# Fitting a nanobody to ribosomal protein bS20

A histidine surrounded by arginines marks this mostly helical site on small ribosomal subunit protein bS20 from an Opitutae bacterium. The binder is a nanobody with three binding loops, CDR1 to CDR3.

Target sequence: MANSKSALKNARKTRARTLRNRHVKSRLKTLERQFQTCLEGKDEEAARKASAIFISALDRAAKSSIIHENKAARKKSACAKKLAAGAKTPSKSSQDKAPEETPEVTEES

Starting nanobody: QVQLVETGGGLVQPGGSLRLSCTASGFTFSLYDMTWYRQAPGKQRELVAVISPDGGQANYTDSVRGRFTISRDNTKNMVYLQMNSLKPEDTAVYYCNVLFYDSWGQGTQVTVSS

The predicted pose of the binder on its target:
């Protein structure tokens, strides 16, 4: 019965966590979409606020073992890269802004 | 320091309705998912409903889905549970809490009986 202990643990974990985990994962998807919408709208302040909320939610989910810390780290890194790319978009800032080379590192997020 | 005060419980007939309220203080309410739990006599406390910080997403345990509605008012630091079509098995002490927090208030008693 080598796997019976693992099967029992998985069944208990699933039952005890179903509502909480479903809610948190769904909320993470929503927060990620809201961040992307702010980026596409080129509202830097809204994107920065949305990313802070999303990153905080990622950290809480990782601390609660709802997502793996590596997944949280990857999503946070992608957030930071997207904010940096958006901040370099030439919109109207011409005064103190000097173009800098953007390292192009990730293809998708 | 975190304070959670539940009100609105009472005795109600099967099929009736109640609205529970929870006043929260001691923390930045609008940053946290809020929950309702319940505990029937001799049973473990169970999560009933959860709502996101902005109020836009809510989830429910299967036994109450369609009958209970969780909501919140971030301007008043309150969370609510509207309970419709109440059944005797809904009889319990109801508690609000912050998601992932493990410190409880007094709760409010809901009794569904003829």
């Amino acid at each position: 019965m080598a796997n019976s202990k693992s099967a029992l643990k998985n069944a208990r974990k699933t039952r005890a966590r179903t509502l909480r985990n479903r809610h948190v994962k769904s909320r993470l998807k929503t927060l990620e979409r809201q961040f992307q919408t702010c980026l596409e709208g080129k509202d830097e302040e809204a994107a920065r606020k949305a990313s802070a909320i999303f990153i905080s939610a990622l950290d809480r989910a990782a601390k609660s073992s709802i997502i793996h810390e590596n997944k949280a780290a990857r999503k946070k890194s992608a957030c930071a890269k997207k904010l940096a790319a958006g901040a370099k978009t030439p919109s109207k800032s011409s005064q103190d802004k000097a173009p800098e080379e953007t390292p192009e590192v990730t293809e998708e997020s | 320091q975190v304070q959670l005060v539940e009100t609105g419980g009472g005795l109600v007939q099967p099929g009736g309705s109640l609205r529970l309220s929870c006043t929260a203080s001691g923390f930045t309410f609008s940053l946290y998912d809020m929950t309702w739990y319940r505990q029937a006599p001799g049973k473990q406390r169970e999560l009933v409903a959860v709502i996101s910080p902005d109020g836009g997403q809510a989830n429910y345990t299967d036994s109450v889905r369609g009958r209970f509605t969780i909501s919140r008012d971030n301007t008043k630091n309150m969370v609510y549970l509207q309970m419709n079509s109440l059944k005797p098995e809904d009889t319990a002490v109801y508690y609000c809490n912050v998601l992932f927090y493990d410190s409880w208030g007094q709760g409010t008693q809901v009794t569904v009986s003829s």

Every structure and effect here comes from computer prediction, with nothing measured in a lab. Numbering is sequential along each chain, with no antibody scheme. Residues are the binder's unless labelled as the target's. Each mutant is compared with the parent sequence, the best design so far, and its swaps are kept only where stated.

## Around the target's histidine

V50 in CDR2 rests against target H23, and L99 in CDR3 against target R20. Is V50S+L99Y positive, negative, or null for affinity?

Result: Strongly negative, by prediction. No reliable pose emerges, so contacts cannot explain the loss or assign it to either swap.

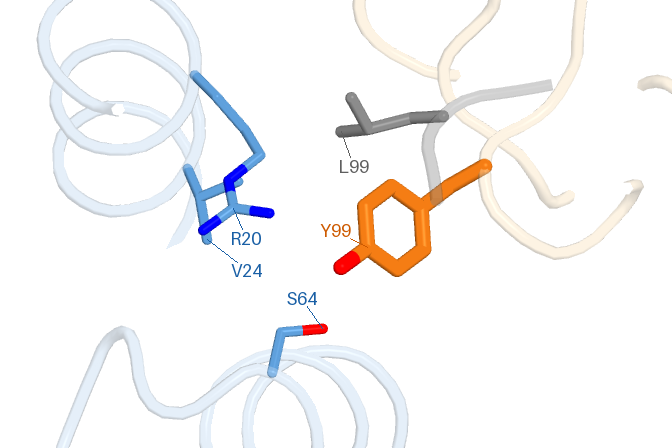
L99Y is overlaid on the parent's pose near target R20, V24 and S64, with the old side chain gray, the new one orange and target residues blue. The close-ups each come from a single predicted structure, whose polar contacts are dashed; the discussion ignores those that don't recur across predictions.

Consider Y32E+Q57D+N59D. Y32 lies against target R60, Q57 hydrogen-bonds to target S26 and T30, and N59 to target H23. Does this mutant raise, lower, or preserve binding?

Result: It raises predicted binding and becomes the parent sequence. E32 forms a salt bridge with target R60, and D57 keeps the bond to target T30. D59 touches target L19 and pairs with target R22, which also bonds to the binder's Y60 backbone. The acids plausibly complement the arginines, though their contributions are not separated.

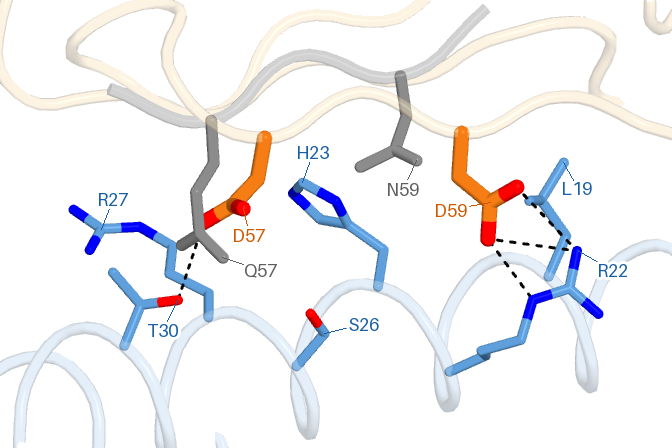
Q57D and N59D appear with target L19, R22, H23, S26, R27 and T30.

D57 hydrogen-bonds to target T30. Is D57S a gain-of-affinity swap?

Result: No, modelled affinity falls sharply. S57 makes no lasting contact, perhaps because it is too short. F100 gains target V24, but V50, Y60 and L99 lose contact with target L19, R22 and R20, respectively.

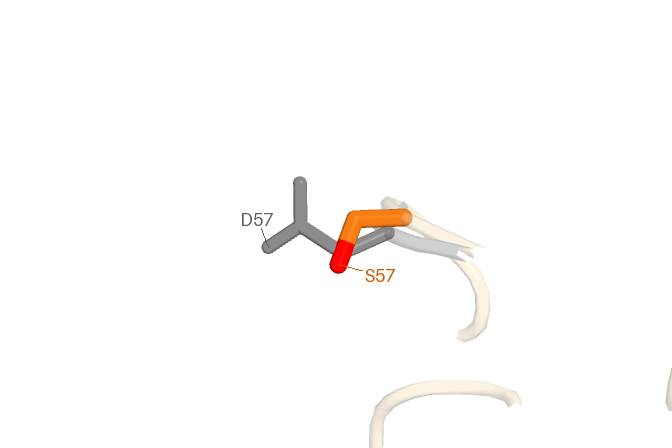
D57S is shown with the parent overlaid on the new pose and no target residue near enough to draw.

## CDR3 and the neighbouring loops

F100 sits against target R20, S64 and I66. Is the F100Y mutant likely to gain or lose affinity?

Result: It is predicted to gain, and becomes the parent sequence. Y100 lies against target R60 and S64. A ring with a hydroxyl may suit these polar neighbours, although no new hydrogen bond appears.

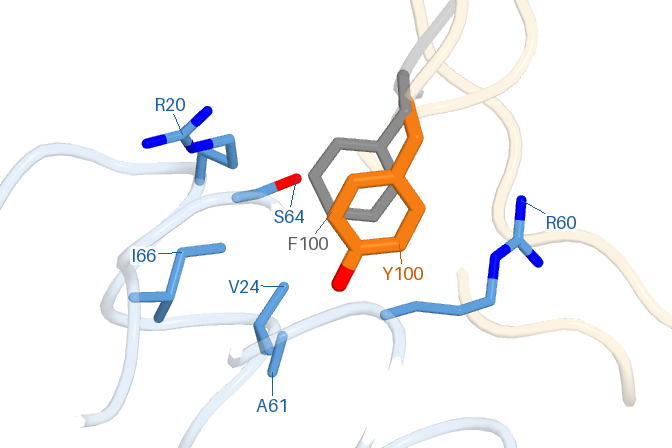
F100Y is shown among target R20, R60, S64 and I66.

D33 hydrogen-bonds to target H23 and forms a salt bridge with target R27, while S52 grazes both. How would you rate D33S+S52T for affinity: positive, negative, or null?

Result: Very negative, the prediction suggests. The binder cannot be placed with confidence. Losing the acid is a plausible cause, but that swap is not tested alone.

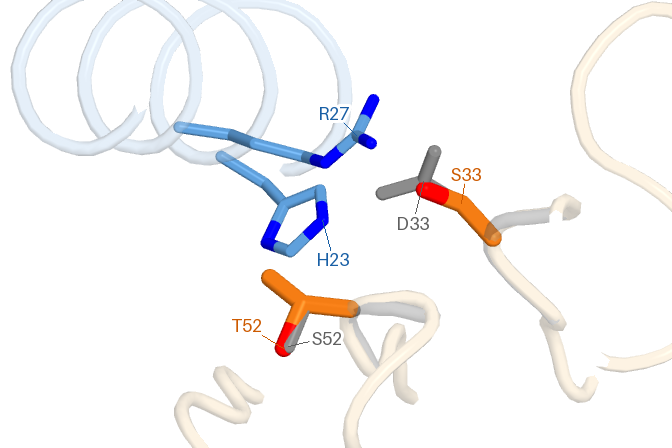
D33S and S52T are overlaid on the parent's pose beside target H23 and R27.

Consider S52G+D57S+D59N. S52 brushes target H23 and R27, D57 now only skims target H23 and T30, and D59 meets target L19 and R22. Is binding raised, lowered, or preserved?

Result: Predicted binding is lowered. G52 and S57 make only faint contact. N59 keeps target L19 but trades the salt bridge for a hydrogen bond to target H23, possibly a poor exchange.

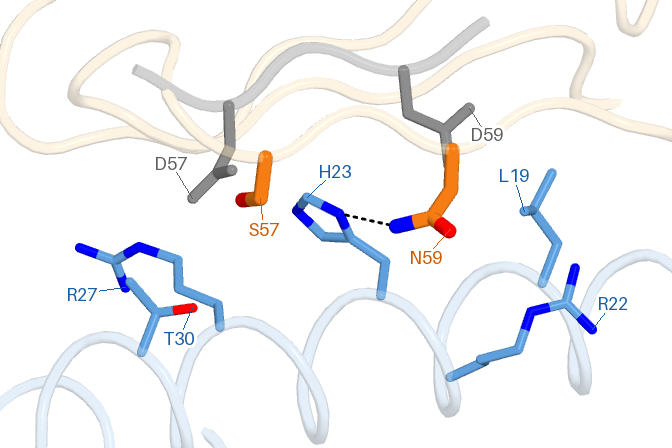
D59N and D57S appear with target L19, R22, H23, R27 and T30.

I51 scarcely reaches target H23, while Y100 rests on target R60 and S64. Does I51A+Y100L improve affinity?

Result: No, it greatly reduces computed affinity. A51 stays marginal, and L100 contacts target R20 and S64. Either the lost ring or weaker internal support for CDR2 could be responsible.

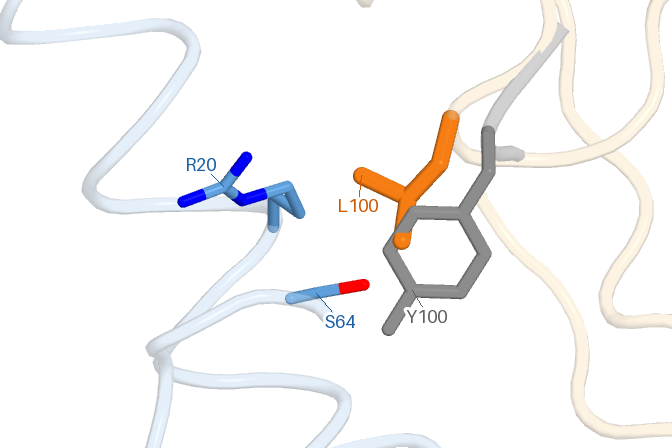
Y100L is shown by target R20 and S64, with the parent overlaid on the new pose.

## CDR2 along the helix

L31 grazes target R60, S52 grazes target H23 and R27, and P53 presses on target R27. Should L31I+S52F+P53Y gain or lose affinity?

Result: It is expected to lose heavily. Two added rings may crowd the helix, but there is no dependable pose to confirm this.

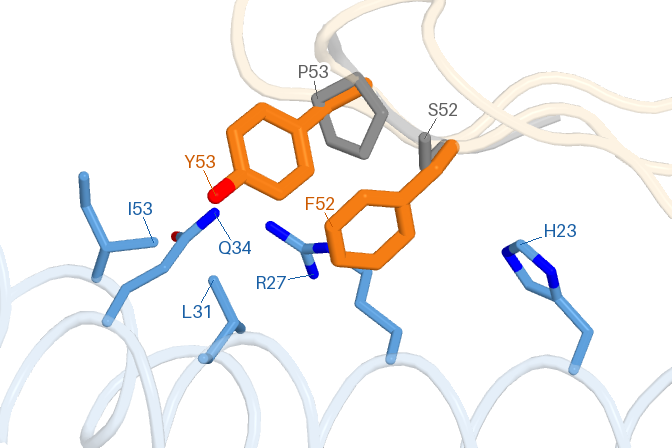
P53Y and S52F are overlaid on the parent's pose near target H23, R27, L31, Q34 and I53.

V50 contacts target L19 and H23, while D57 lightly touches target H23 and T30. Is V50I+D57L positive, negative, or null for affinity?

Result: Positive, by prediction, and this becomes the parent sequence. I50 keeps both partners, and L57 settles against target S26 and R27. Framework L47 gains target A16, while Y60 loses its bond to target R22. Fuller nonpolar packing may explain the pair's advantage.

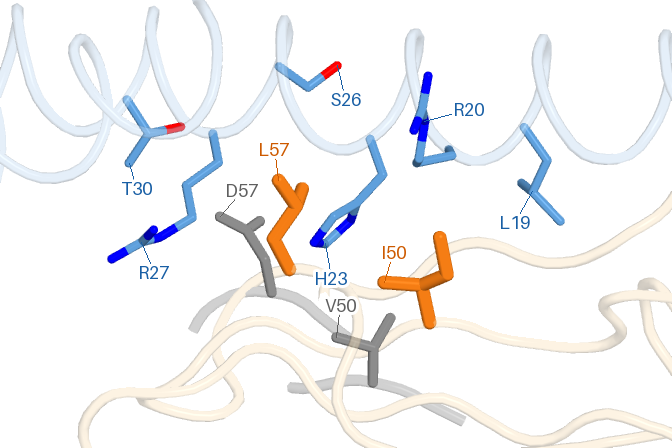
D57L and V50I appear with target L19, H23, S26 and R27.

Consider I50V+D59N+Y100F. I50 touches target L19 and H23, D59 target L19 and R22, and Y100 target R60, S64 and now I66. Does restoring these starting residues raise, lower, or preserve binding?

Result: It lowers modelled binding substantially. V50 and N59 contact only target H23, and F100 exchanges target R60 for target R20. The missing salt bridge and altered packing may both contribute.

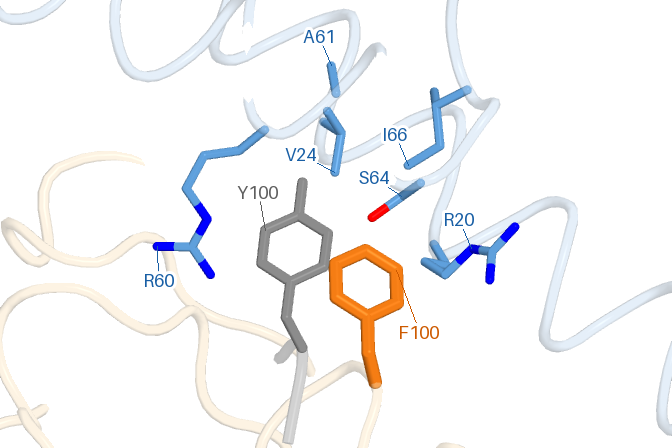
Y100F is shown among target R20, R60, S64 and I66.

D59 rests on target L19 and pairs with the charge of target R22. Is D59L a gain-of-affinity swap?

Result: No, predicted affinity drops. L59 touches both residues but cannot form a salt bridge, which suggests that the charge itself is useful.

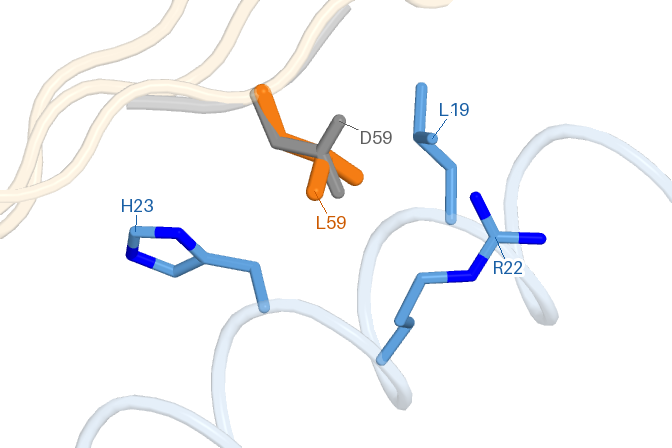
D59L appears beside target L19, R22 and H23.

## The loops facing the arginines

I51 skims target H23, L57 lies on target S26 and R27, and Y100 on target R60, S64 and I66. Is I51L+L57H+Y100R likely to gain or lose affinity?

Result: A large loss is predicted. L51 stays peripheral, H57 hydrogen-bonds to target T30, and R100 puts a positive charge against target R60. E46 gains a salt bridge to target R12, but E32 and D33 lose theirs. Repulsion between the arginines is one plausible cause.

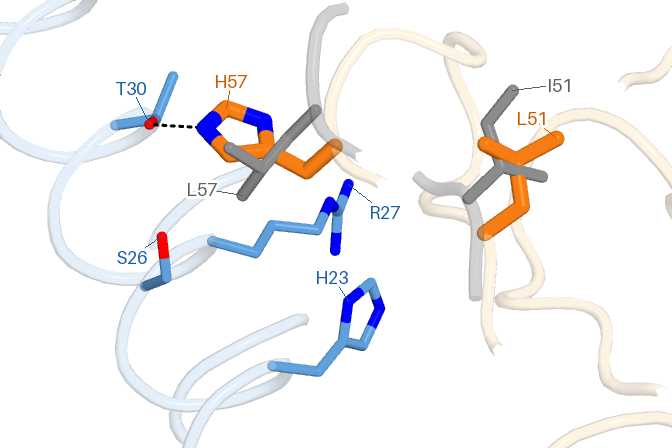
L57H and I51L appear with target H23, S26, R27 and T30.

Y100 covers target R60, S64 and I66. Would you rate Y100G positive, negative, or null for affinity?

Result: Strongly negative, as modelled. G100 holds no stable contact, the pose shifts, and L47 leaves target A16. The ring probably helps anchor the binder.

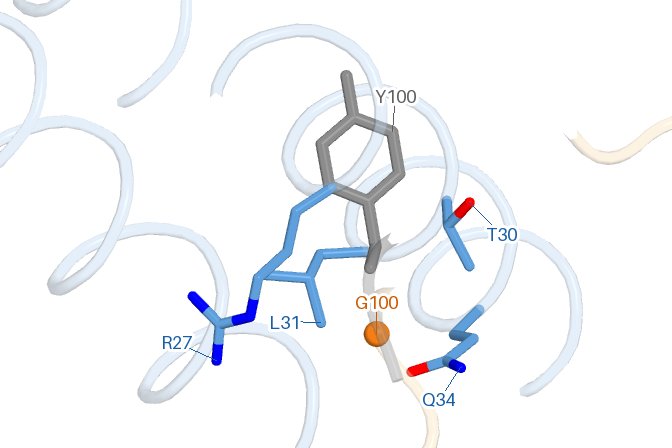
Y100G is shown with target R27, T30, L31 and Q34, the parent overlaid on the new pose.

Consider D33N+S52G+L57S. D33 bonds to target H23 and R27, S52 brushes both, and L57 contacts target S26 and R27. Does binding rise, fall, or hold?

Result: Computed binding falls steeply. N33 touches both partners and bonds to the target H23 backbone, but lacks the salt bridge. G52 and S57 hardly reach target H23. Target R27 leaves P53 for E32 and the binder's L31 backbone. Lost charge and lost packing could each matter.

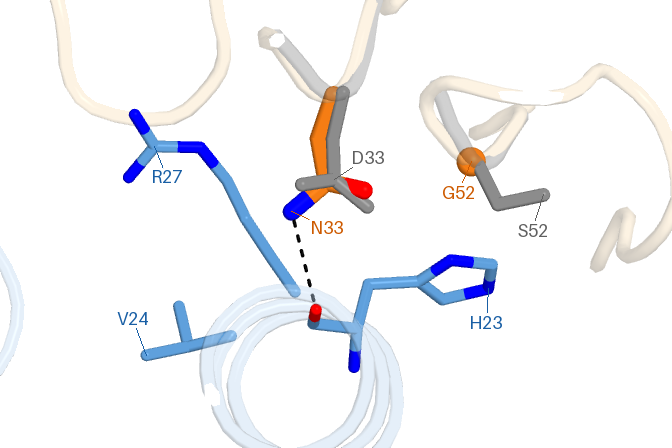
D33N and S52G appear by target H23, V24 and R27, with the parent overlaid on the new pose.

D59 touches target L19 and bridges to target R22. Does D59W increase affinity?

Result: No, expected affinity is much lower. The binder adopts a different pose, with W59 against target R20. Tryptophan removes the charge and may also be too bulky for the original position.

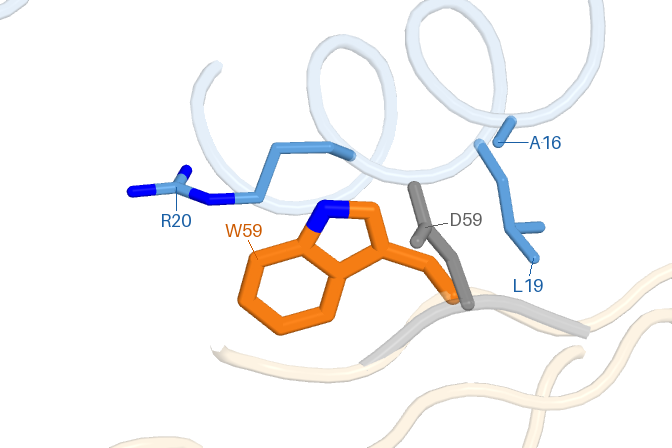
D59W appears by target A16, L19 and R20, with the parent overlaid on the new pose.

E32 pairs with target R60, P53 rests on target R27, and Y100 on target R60, S64 and I66. Should E32D+P53D+Y100D gain or lose affinity?

Result: It is predicted to lose a great deal, with no trustworthy pose to show why. Extra acids apparently cannot simply replace packing residues, even on a basic surface.

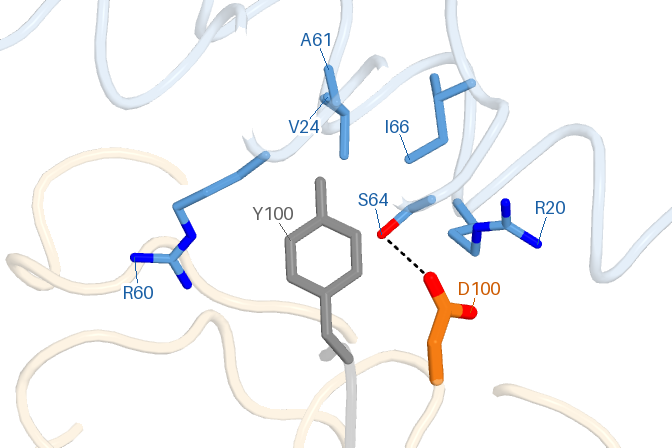
Y100D is shown with target R20, R60, S64 and I66.

P53 sits against target R27. Is P53A positive, negative, or null for affinity?

Result: Negative, by prediction. A53 only grazes target R27. Proline probably supplies more contact surface and may also stiffen the loop.

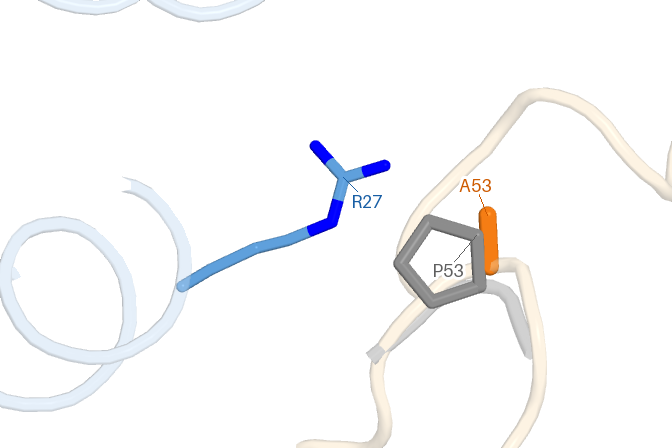
P53A appears beside target R27.

Consider E32L+L57I. E32 has a salt bridge to target R60, and L57 lies against target S26 and R27. Does the pair raise, lower, or preserve binding?

Result: It lowers predicted binding. L32 scarcely meets target R60, while I57 contacts target H23, R27 and T30. The lost salt bridge seems the likelier cause, but neither swap is isolated.

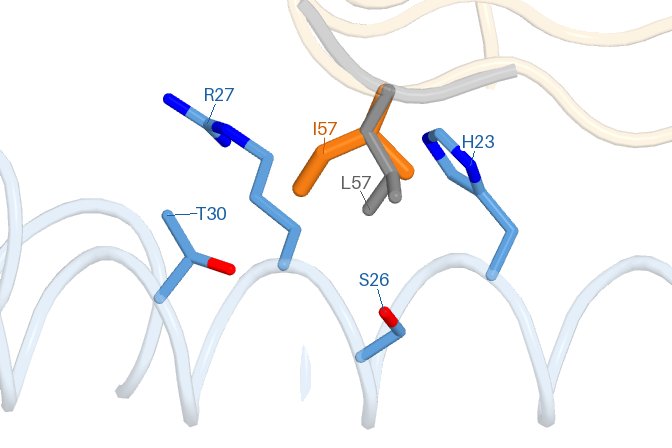
L57I appears with target H23, S26, R27 and T30.

## The whole interface

The best design carries Y32E+V50I+Q57L+N59D+F100Y. It is predicted to bind far better than the starting nanobody, and its interface is modelled with confidence.

Final sequence: QVQLVETGGGLVQPGGSLRLSCTASGFTFSLEDMTWYRQAPGKQRELVAIISPDGGLADYTDSVRGRFTISRDNTKNMVYLQMNSLKPEDTAVYYCNVLYYDSWGQGTQVTVSS

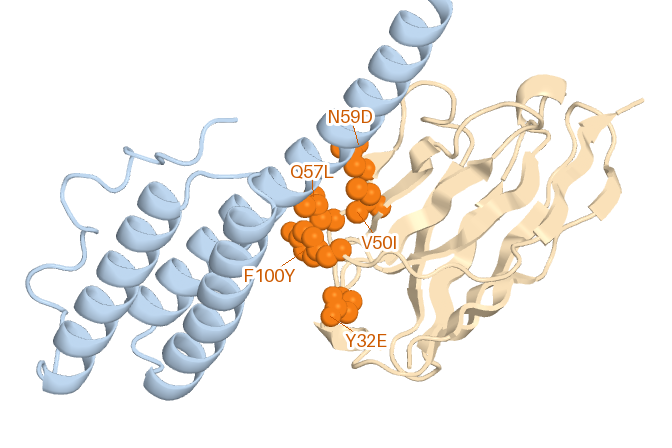
The final complex shows the target in pale blue, the binder in pale orange and the side chains changed from the start as orange spheres.

The predictions favor acids placed opposite particular arginines: E32 facing target R60, D33 facing target R27 beside the histidine, and D59 facing target R22. Only at position 59 do single swaps support this directly.

They also favor close packing, with tyrosine at 100 against target R60, S64 and I66, and proline at 53 against target R27. Aliphatic I50 and L57, which arrive together, line the target helix alongside L47 and L99.

The changes to avoid, by these predictions, are serine at 57, alanine at 53, leucine or tryptophan at 59, and glycine at 100. Combined swaps also caution against neutralizing 32 or 33, adding aromatic rings at 52 and 53, and putting either charge at 100.